# Side-chain swaps in a minibinder for a DUF507 protein

The target is a DUF507 domain-containing protein from an Acidobacteriota bacterium.

Target sequence: MRPVVNGTGKRIEFLARAIVNRLEDRGLVEFRDAEAGIIVVAKALGENFAAVEAIEQEARQRLSDRATDHQIEEEMRRIASEKNFIL

Starting binder sequence: SNLGVPVRPKKSAKEIVREARRAAIEILTGKGETEEERENGRDLAKEGPAAKRWIRRFARWVTKVVRARIN

Structure prediction before any mutation:
Amino acid sequence: MRPVVNGTGKRIEFLARAIVNRLEDRGLVEFRDAEAGIIVVAKALGENFAAVEAIEQEARQRLSDRATDHQIEEEMRRIASEKNFIL
Amino acid sequence: SNLGVPVRPKKSAKEIVREARRAAIEILTGKGETEEERENGRDLAKEGPAAKRWIRRFARWVTKVVRARIN
């Protein structure tokens, strides 16, 4: 359950905490257990971050070392479609 | 089987999603409300593989995750 990736995981948890706290502070939602909600959001964000990183690395492996950012982005969209992953 | 977080929405799902996305964008672009938010957001954005373009994607996914929990 803990998103652990060298400091990135800690920063993702911080982001999840900041977002959950803002939604609660602004009266948009009420969490029965805010800490559990933060953990769940952080896990989902960390999984998403890792998945996008993996898709980008796969795109770069398919393309030449000289591929433009646009070409990489297009290939990433194809890979995401193959995996039913929404970028 | 429900390991999710019980959430009680106080506003429309659209408003909740918009505020969550806005918060994520603000933090990830270094415009957080506190200095800690600004530092952490900038550091995270620098560590992302495609840098700036992923910031907006993550904000959308934050709202998707939050929406799934408020249903």

All structures and binding effects here are computed predictions, not measurements.

## Helix 2, helix 3 and the strand

What happens when the binder's glycine 32 goes to tyrosine and glutamate 47 to valine?

The predicted effect is strongly negative relative to the parent, here the starting binder. In the parent, Gly32 grazes target Arg22, while Glu47 hydrogen-bonds to target Thr8 and forms a salt bridge with target Arg11. The mutant cannot be placed reliably on the target, and neither swap can be singled out.

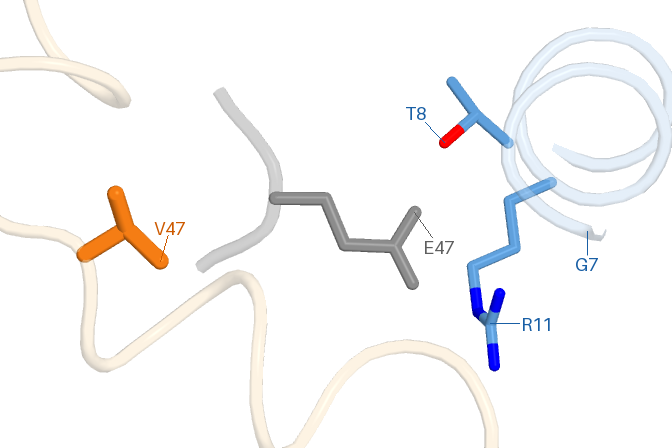
Glutamate 47 to valine, overlaid on the parent's pose near target Gly7, Thr8 and Arg11, with the old side chain gray, the new one orange and target residues blue. Here and below, any dashes link polar atoms that lie close in one sampled model; only those that persist from model to model count as bonds in the text.

How does glutamate 47 to lysine fare alongside valine 62 to alanine?

The pair is expected to hurt. Lys47 gives up glutamate's polar links and rests against target Phe49. Val62 touches target Ile19 and Leu45, whereas the shorter alanine finds no lasting partner, and neighboring helix 3 residues lose contacts too. Either swap could be responsible.

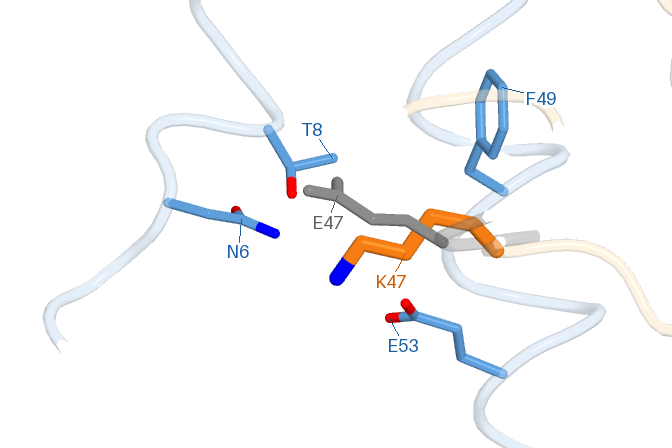
Glutamate 47 to lysine near target Asn6, Thr8, Phe49 and Glu53, with the parent overlaid on the mutant's pose.

What about proline 6 to valine with glutamate 47 to histidine?

Predicted binding is about the same, and the parent stays. Val6 keeps proline's backbone hydrogen bond to target Arg32, a bond that needs no particular side chain. His47 trades the links to target Thr8 and Arg11 for contact with target Phe49, which suggests that those links are dispensable.

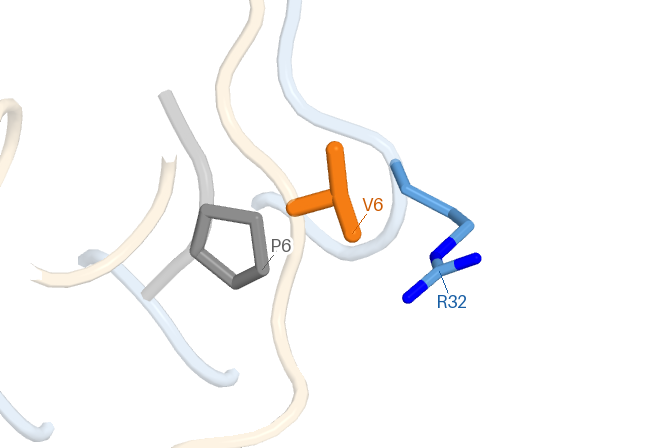
Proline 6 to valine beside target Arg32.

Does it matter if glutamate 37 goes to aspartate and leucine 44 to methionine?

The calculation sees little difference, so neither swap is kept. The shorter Asp37 still meets target Phe14 but loses the salt bridge to target Arg22, which binder Glu19 picks up, perhaps in compensation. Met44 stays against target Arg11 but lets go of target Ile12.

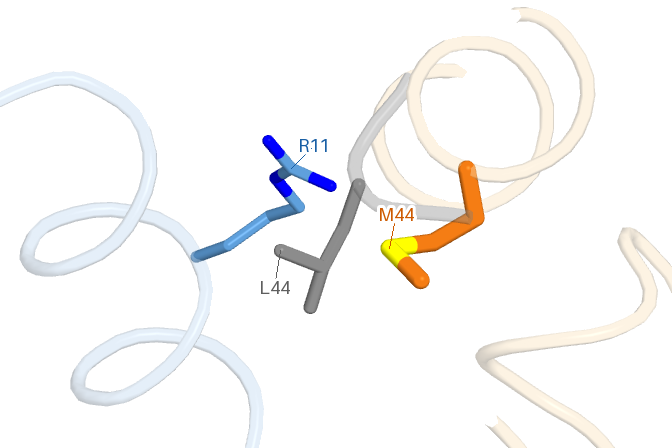
Leucine 44 to methionine beside target Arg11, with the parent overlaid on the mutant's pose.

What comes of valine 7 to tyrosine plus arginine 8 to asparagine?

This mutant is predicted to weaken binding. On the binder's strand, Tyr7 lies against target Val29 and Phe31 just as valine does. Asn8 keeps the backbone hydrogen bond to target Glu30 but, being uncharged, loses the salt bridge. Contacts also drop away along helices 2 and 3, so the cost may not be purely local.

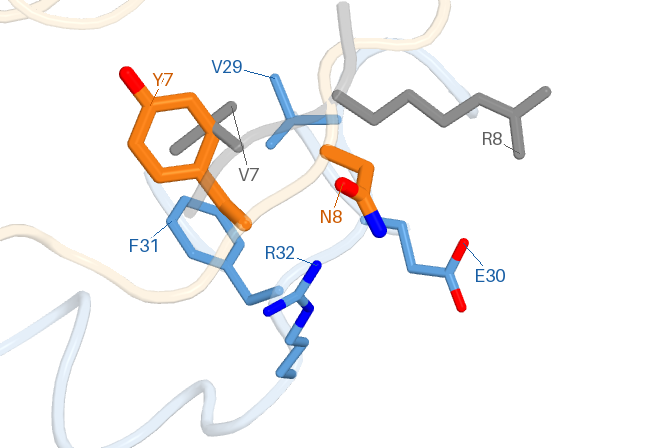
Valine 7 to tyrosine and arginine 8 to asparagine beside target Val29, Glu30, Phe31 and Arg32.

And valine 62 to tyrosine on its own?

The swap is disfavored by the calculation. Tyr62 loses valine's contacts with target Ile19 and Leu45 and settles nowhere else, while binder Trp61 and Val65 part from target Val52 and Val41, respectively. A large ring with a polar tip probably fits this hydrophobic patch poorly.

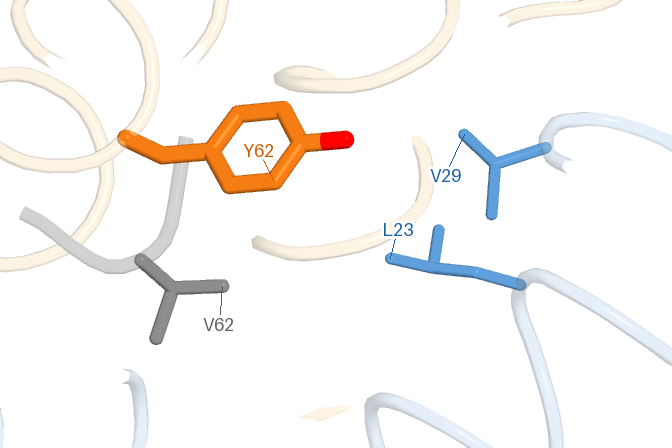
Valine 62 to tyrosine near target Leu23 and Val29, with the parent overlaid on the mutant's pose.

What if leucine 44 goes to serine and lysine 64 to methionine?

Binding is predicted to weaken sharply, and no dependable model of the complex emerges. In the parent, Leu44 sits against target Arg11 and Ile12, while Lys64 only brushes target Ile86. Replacing a hydrophobic side chain with small, polar serine is a plausible cause, since methionine is tolerated at 44, but the swaps are not separated.

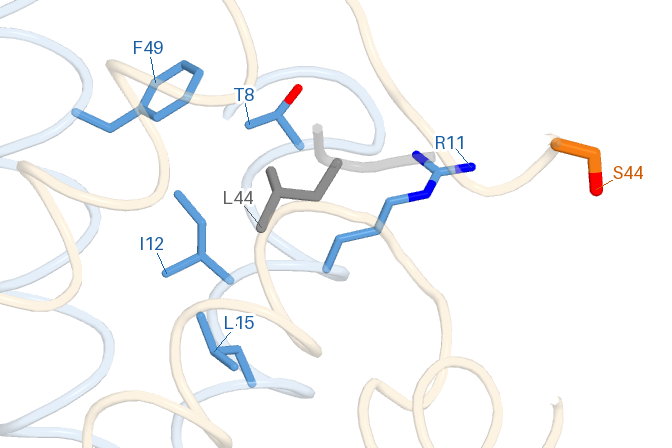
Leucine 44 to serine, overlaid on the parent's pose near target Arg11, Ile12, Leu15 and Phe49.

## The helical faces around target Phe49 and Phe14

How does the binder respond to tryptophan 61 to methionine?

The predicted effect is strongly positive, and this mutant becomes the parent. From helix 3, Trp61 contacts target Asn48 and Val52; Met61 keeps these and adds target Phe49. Nearby, binder Arg57 gains a salt bridge to target Glu56 and contact with target Met76, although binder Asp43 loses its bridge to target Arg11. Removing the bulky, rigid ring may let the helix settle better against the target.

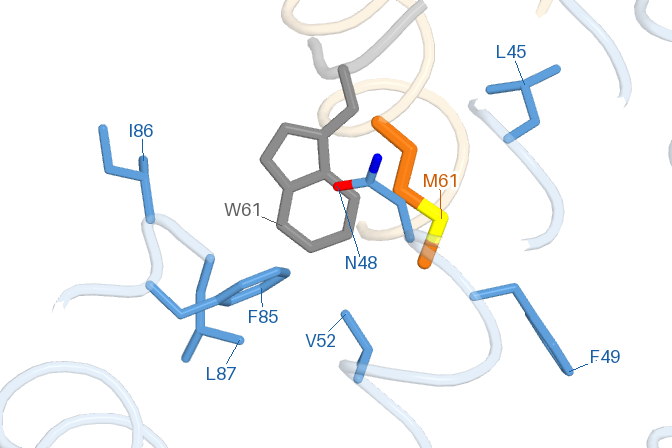
Tryptophan 61 to methionine among target residues including Leu45, Asn48, Phe49 and Val52.

What follows from glutamate 33 to leucine with valine 65 to glutamate?

The calculation heavily disfavors the pair and gives no trustworthy bound arrangement. Leucine cannot reproduce the salt bridges from binder Glu33, in a loop, to target Arg22 and Arg26. Glu65 puts a charge where valine nestles among target Val41, Ala44 and Leu45. Either mismatch could account for the result.

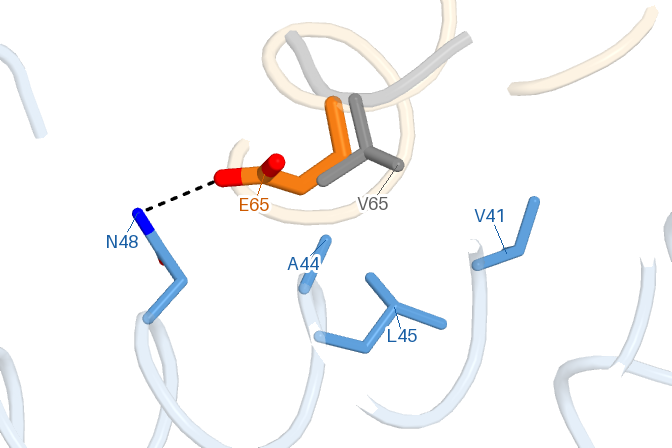
Valine 65 to glutamate near target Val41, Ala44, Leu45 and Asn48.

What does asparagine 40 to tryptophan do?

It is predicted to strengthen binding and is carried forward. Asn40, on helix 2, touches only target Phe14, whereas Trp40 spreads across target Arg11, Phe14 and Leu15. An aromatic face likely suits this patch because it can lie against both hydrophobic side chains and the long arm of an arginine.

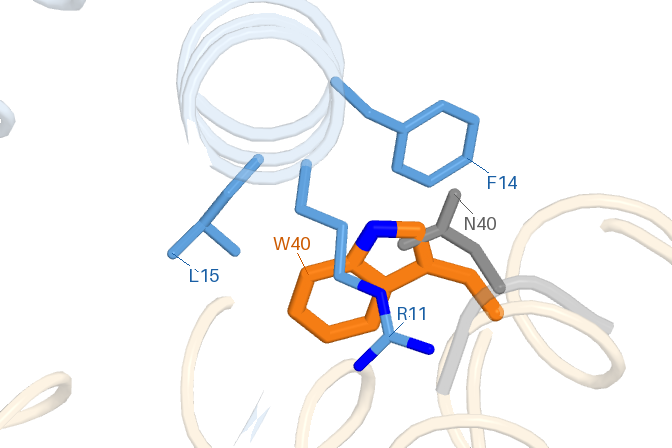
Asparagine 40 to tryptophan beside target Arg11, Phe14 and Leu15.

How do alanine 20 to isoleucine and valine 62 to leucine fare together?

They are expected to hurt a great deal. Ile20, on helix 1, keeps alanine's contact with target Leu23 and reaches target Ile19, while Leu62 only skims that isoleucine, which Val62 contacts in the parent. Enlarging both side chains beside the same target residue may crowd the site, though the mixed gains and losses in contacts do not explain so large a drop.

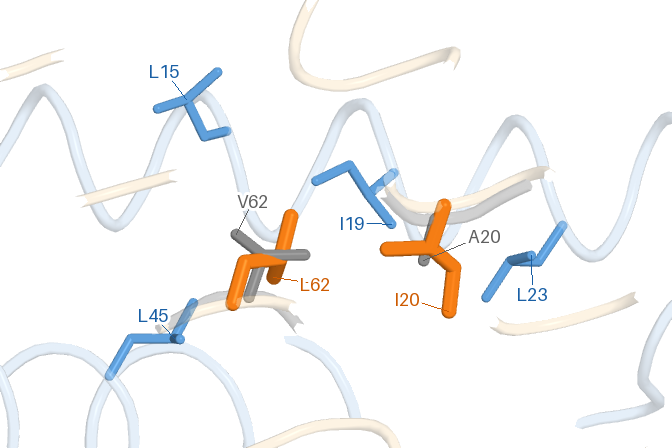
Alanine 20 to isoleucine and valine 62 to leucine near target Leu15, Ile19, Leu23 and Leu45.

What is the effect of arginine 57 to tyrosine?

The predicted effect is neutral, and arginine stays. Tyr57 preserves the contacts with target Val52 and Met76 and adds target Leu87, but forfeits the salt bridges to target Glu56 and Glu73. Binder Arg53 now pairs with that Glu56, which may help offset the loss.

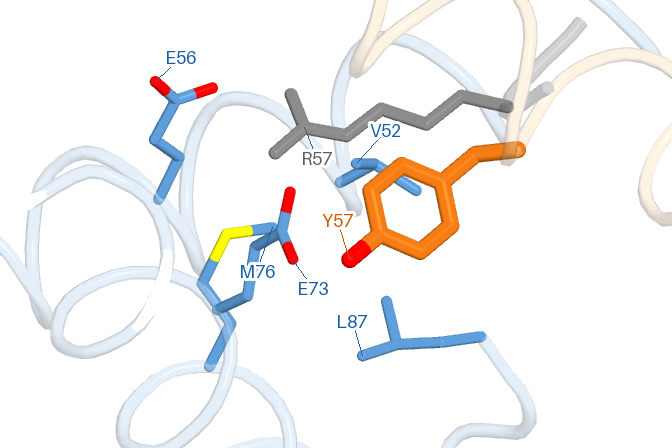
Arginine 57 to tyrosine among target Val52, Glu56, Glu73, Met76 and Leu87.

What happens with tryptophan 40 to phenylalanine and methionine 61 to alanine?

The mutant is favored by the calculation, and both swaps pass into the parent. Phe40 covers target Arg11, Phe14 and Leu15 as tryptophan does, while Ala61 retains only target Asn48. Binder Trp54 leaves target Val52 for target Arg11 and Leu15, and binder Leu28 also reaches that leucine. The smaller side chains may let their neighbors repack, but neither swap can take the credit alone.

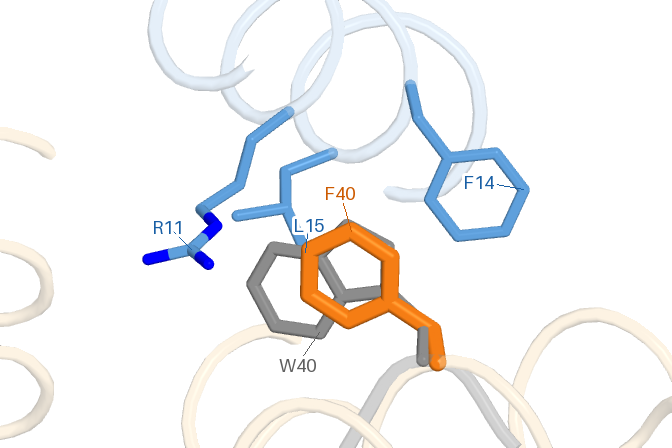
Tryptophan 40 to phenylalanine beside target Arg11, Phe14 and Leu15.

What about phenylalanine 58 to methionine with arginine 69 to leucine?

This pair is expected to help, and the mutant becomes the parent. Met58 takes over phenylalanine's contacts with target Ile12, Leu15, Leu45 and Phe49. Near the end of helix 3, Arg69 hardly reaches target Val40 and Ala44, whereas Leu69 lies against target Phe31 and Val41. Binder Leu3, Val65 and Val66 gain hydrophobic contacts as well. Leucine looks the better match for this nonpolar surface, although its share of the gain is not isolated.

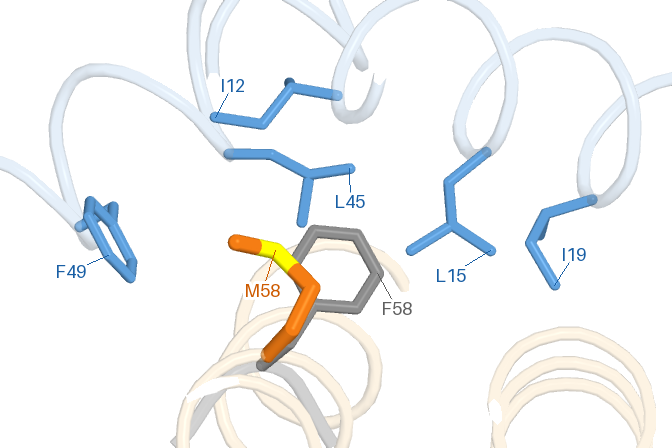
Phenylalanine 58 to methionine among target Ile12, Leu15, Ile19, Leu45 and Phe49.

## The strand region and the middle of helix 3

How does arginine 8 to lysine compare with the parent?

Predicted binding hardly moves, so Arg8 remains. Lys8 holds the backbone hydrogen bond to target Glu30 but loses the salt bridge and side-chain packing there. Either these contribute little, or a regained bridge from binder Asp43 to target Arg11 makes up for them.

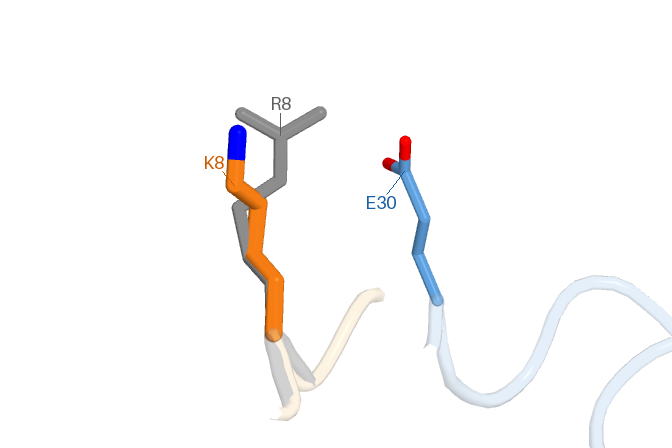
Arginine 8 to lysine beside target Glu30.

And arginine 56 to histidine?

The calculation has no clear preference, and the parent is retained. Arg56 forms a salt bridge with target Glu73, while the shorter, mostly uncharged histidine has no consistent target partner. In the parent, binder Arg57 pairs with the same glutamate, so the bridge from position 56 may be redundant.

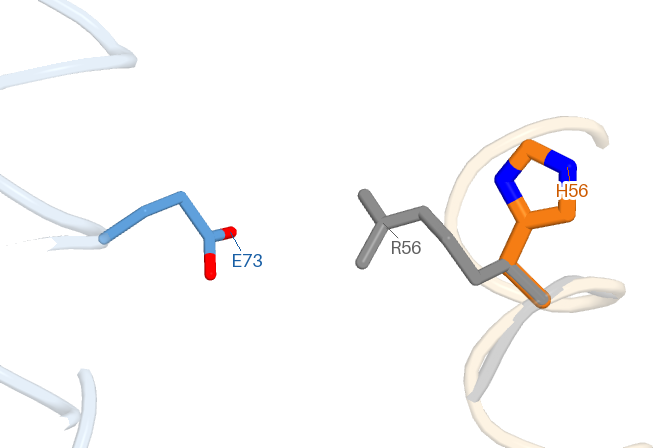
Arginine 56 to histidine near target Glu73.

What does proline 6 to glutamine do?

It is expected neither to help nor to hurt, and is not kept. Gln6 preserves the backbone bond and packing with target Arg32 and adds a side-chain hydrogen bond to it. Such a bond may bring little because water competes for the same groups.

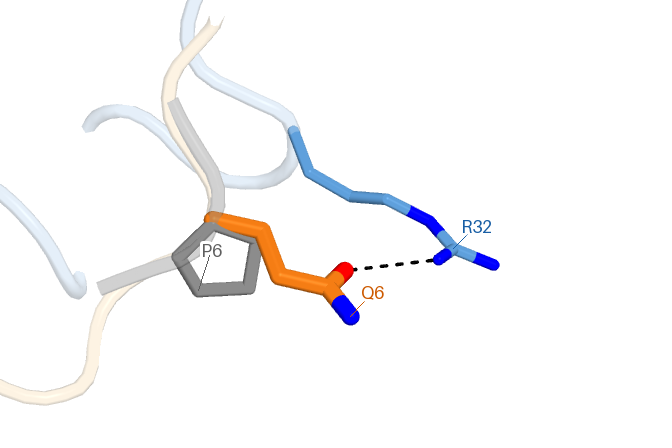
Proline 6 to glutamine beside target Arg32.

What results from valine 62 to tyrosine with lysine 64 to threonine?

The predicted effect is strongly negative. Val62 touches target Leu15 and Leu45 only lightly in this parent; Tyr62 presses against them and target Ile19, and hydrogen-bonds to the backbone of target Leu15 and Ala16. Meanwhile, binder Met58 loses target Leu45 and binder Val66 loses target Leu23. Thr64 gives up lysine's hold on target Ile86 and scarcely reaches target Asn48. Tyrosine may make its contacts at its neighbors' expense, which fits its earlier result alone, though threonine could add to the cost.

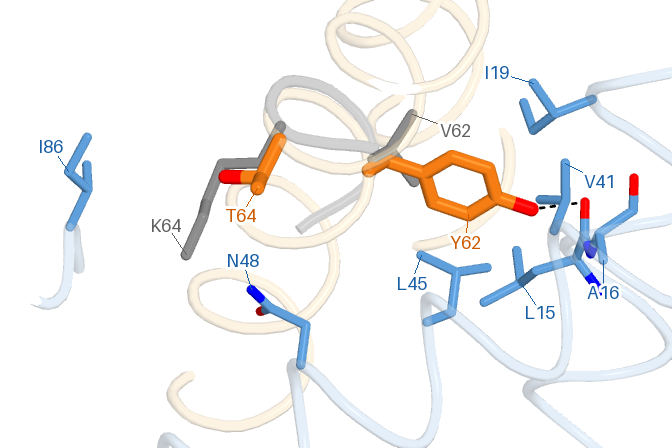
Valine 62 to tyrosine and lysine 64 to threonine near target Leu15, Ala16, Ile19, Leu45, Asn48 and Ile86.

How does lysine 64 to histidine fare?

Predicted binding is essentially unchanged, and lysine stays. Lys64 rests on target Asn48 and Ile86 and hydrogen-bonds to the latter's backbone. His64 bonds to the backbone of target Ile86 and Leu87 and leans on that leucine, so either side chain seems able to engage the target's tail.

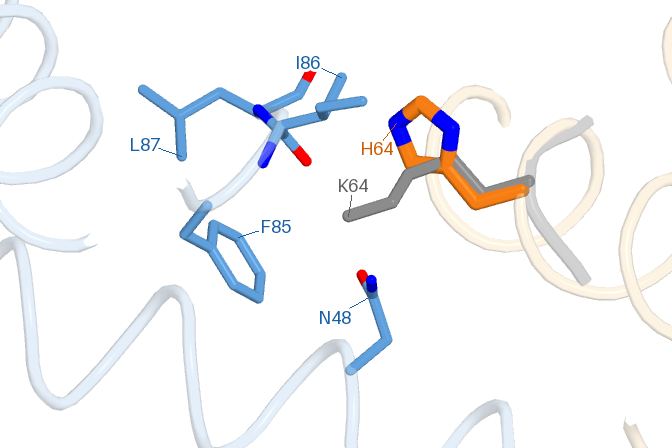
Lysine 64 to histidine near target Asn48, Phe85, Ile86 and Leu87.

## The whole interface

Which design comes out on top?

The best design carries asparagine 40 to phenylalanine, phenylalanine 58 to methionine, tryptophan 61 to alanine and arginine 69 to leucine. The calculation strongly favors it over the starting binder and models its interface with confidence.

Final binder sequence: SNLGVPVRPKKSAKEIVREARRAAIEILTGKGETEEEREFGRDLAKEGPAAKRWIRRMARAVTKVVRALIN

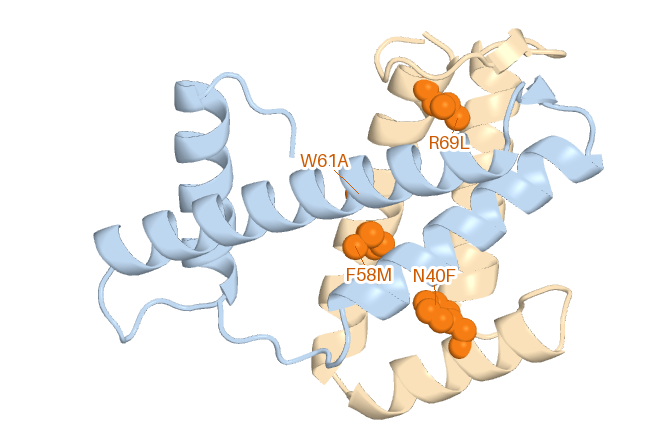
The whole final complex, with the target pale blue, the binder pale orange and the side chains that differ from the start as orange spheres.

What does this target want from a binder?

The predictions favor a hydrophobic face of modestly sized side chains along binder helix 3: Met58, Ala61, Val62, Val65 and Leu69, facing a target surface that includes Leu15, Phe31, Val41, Leu45 and Phe49. The clearest single-swap evidence supports something smaller than tryptophan at 61 and, on helix 2, an aromatic ring at 40 against target Arg11 and Phe14. Support for Phe40, Ala61, Met58 and Leu69 comes from paired swaps.

Around this core, the favored designs keep backbone pairing from binder positions 6, 8 and 10 to target Arg32, Glu30 and Leu28. They also set acidic side chains against target Arg22 and Arg26, and basic ones against target Glu56 and Glu73. Individual salt bridges from binder positions 8, 37, 47, 56 and 57 can go with little predicted change, and position 64 accepts lysine or histidine, both able to hydrogen-bond to the target's tail.

The predictions argue against tyrosine at binder position 62, where every mutant that replaces valine fares worse. Less certainly, because the swaps come in pairs, they also disfavor a charge at 65, serine at 44, leucine at 33 and added bulk at 7, 20 or 32. Overall, they appear to reward a side chain that lets its neighbors fit more than one that simply adds contacts of its own.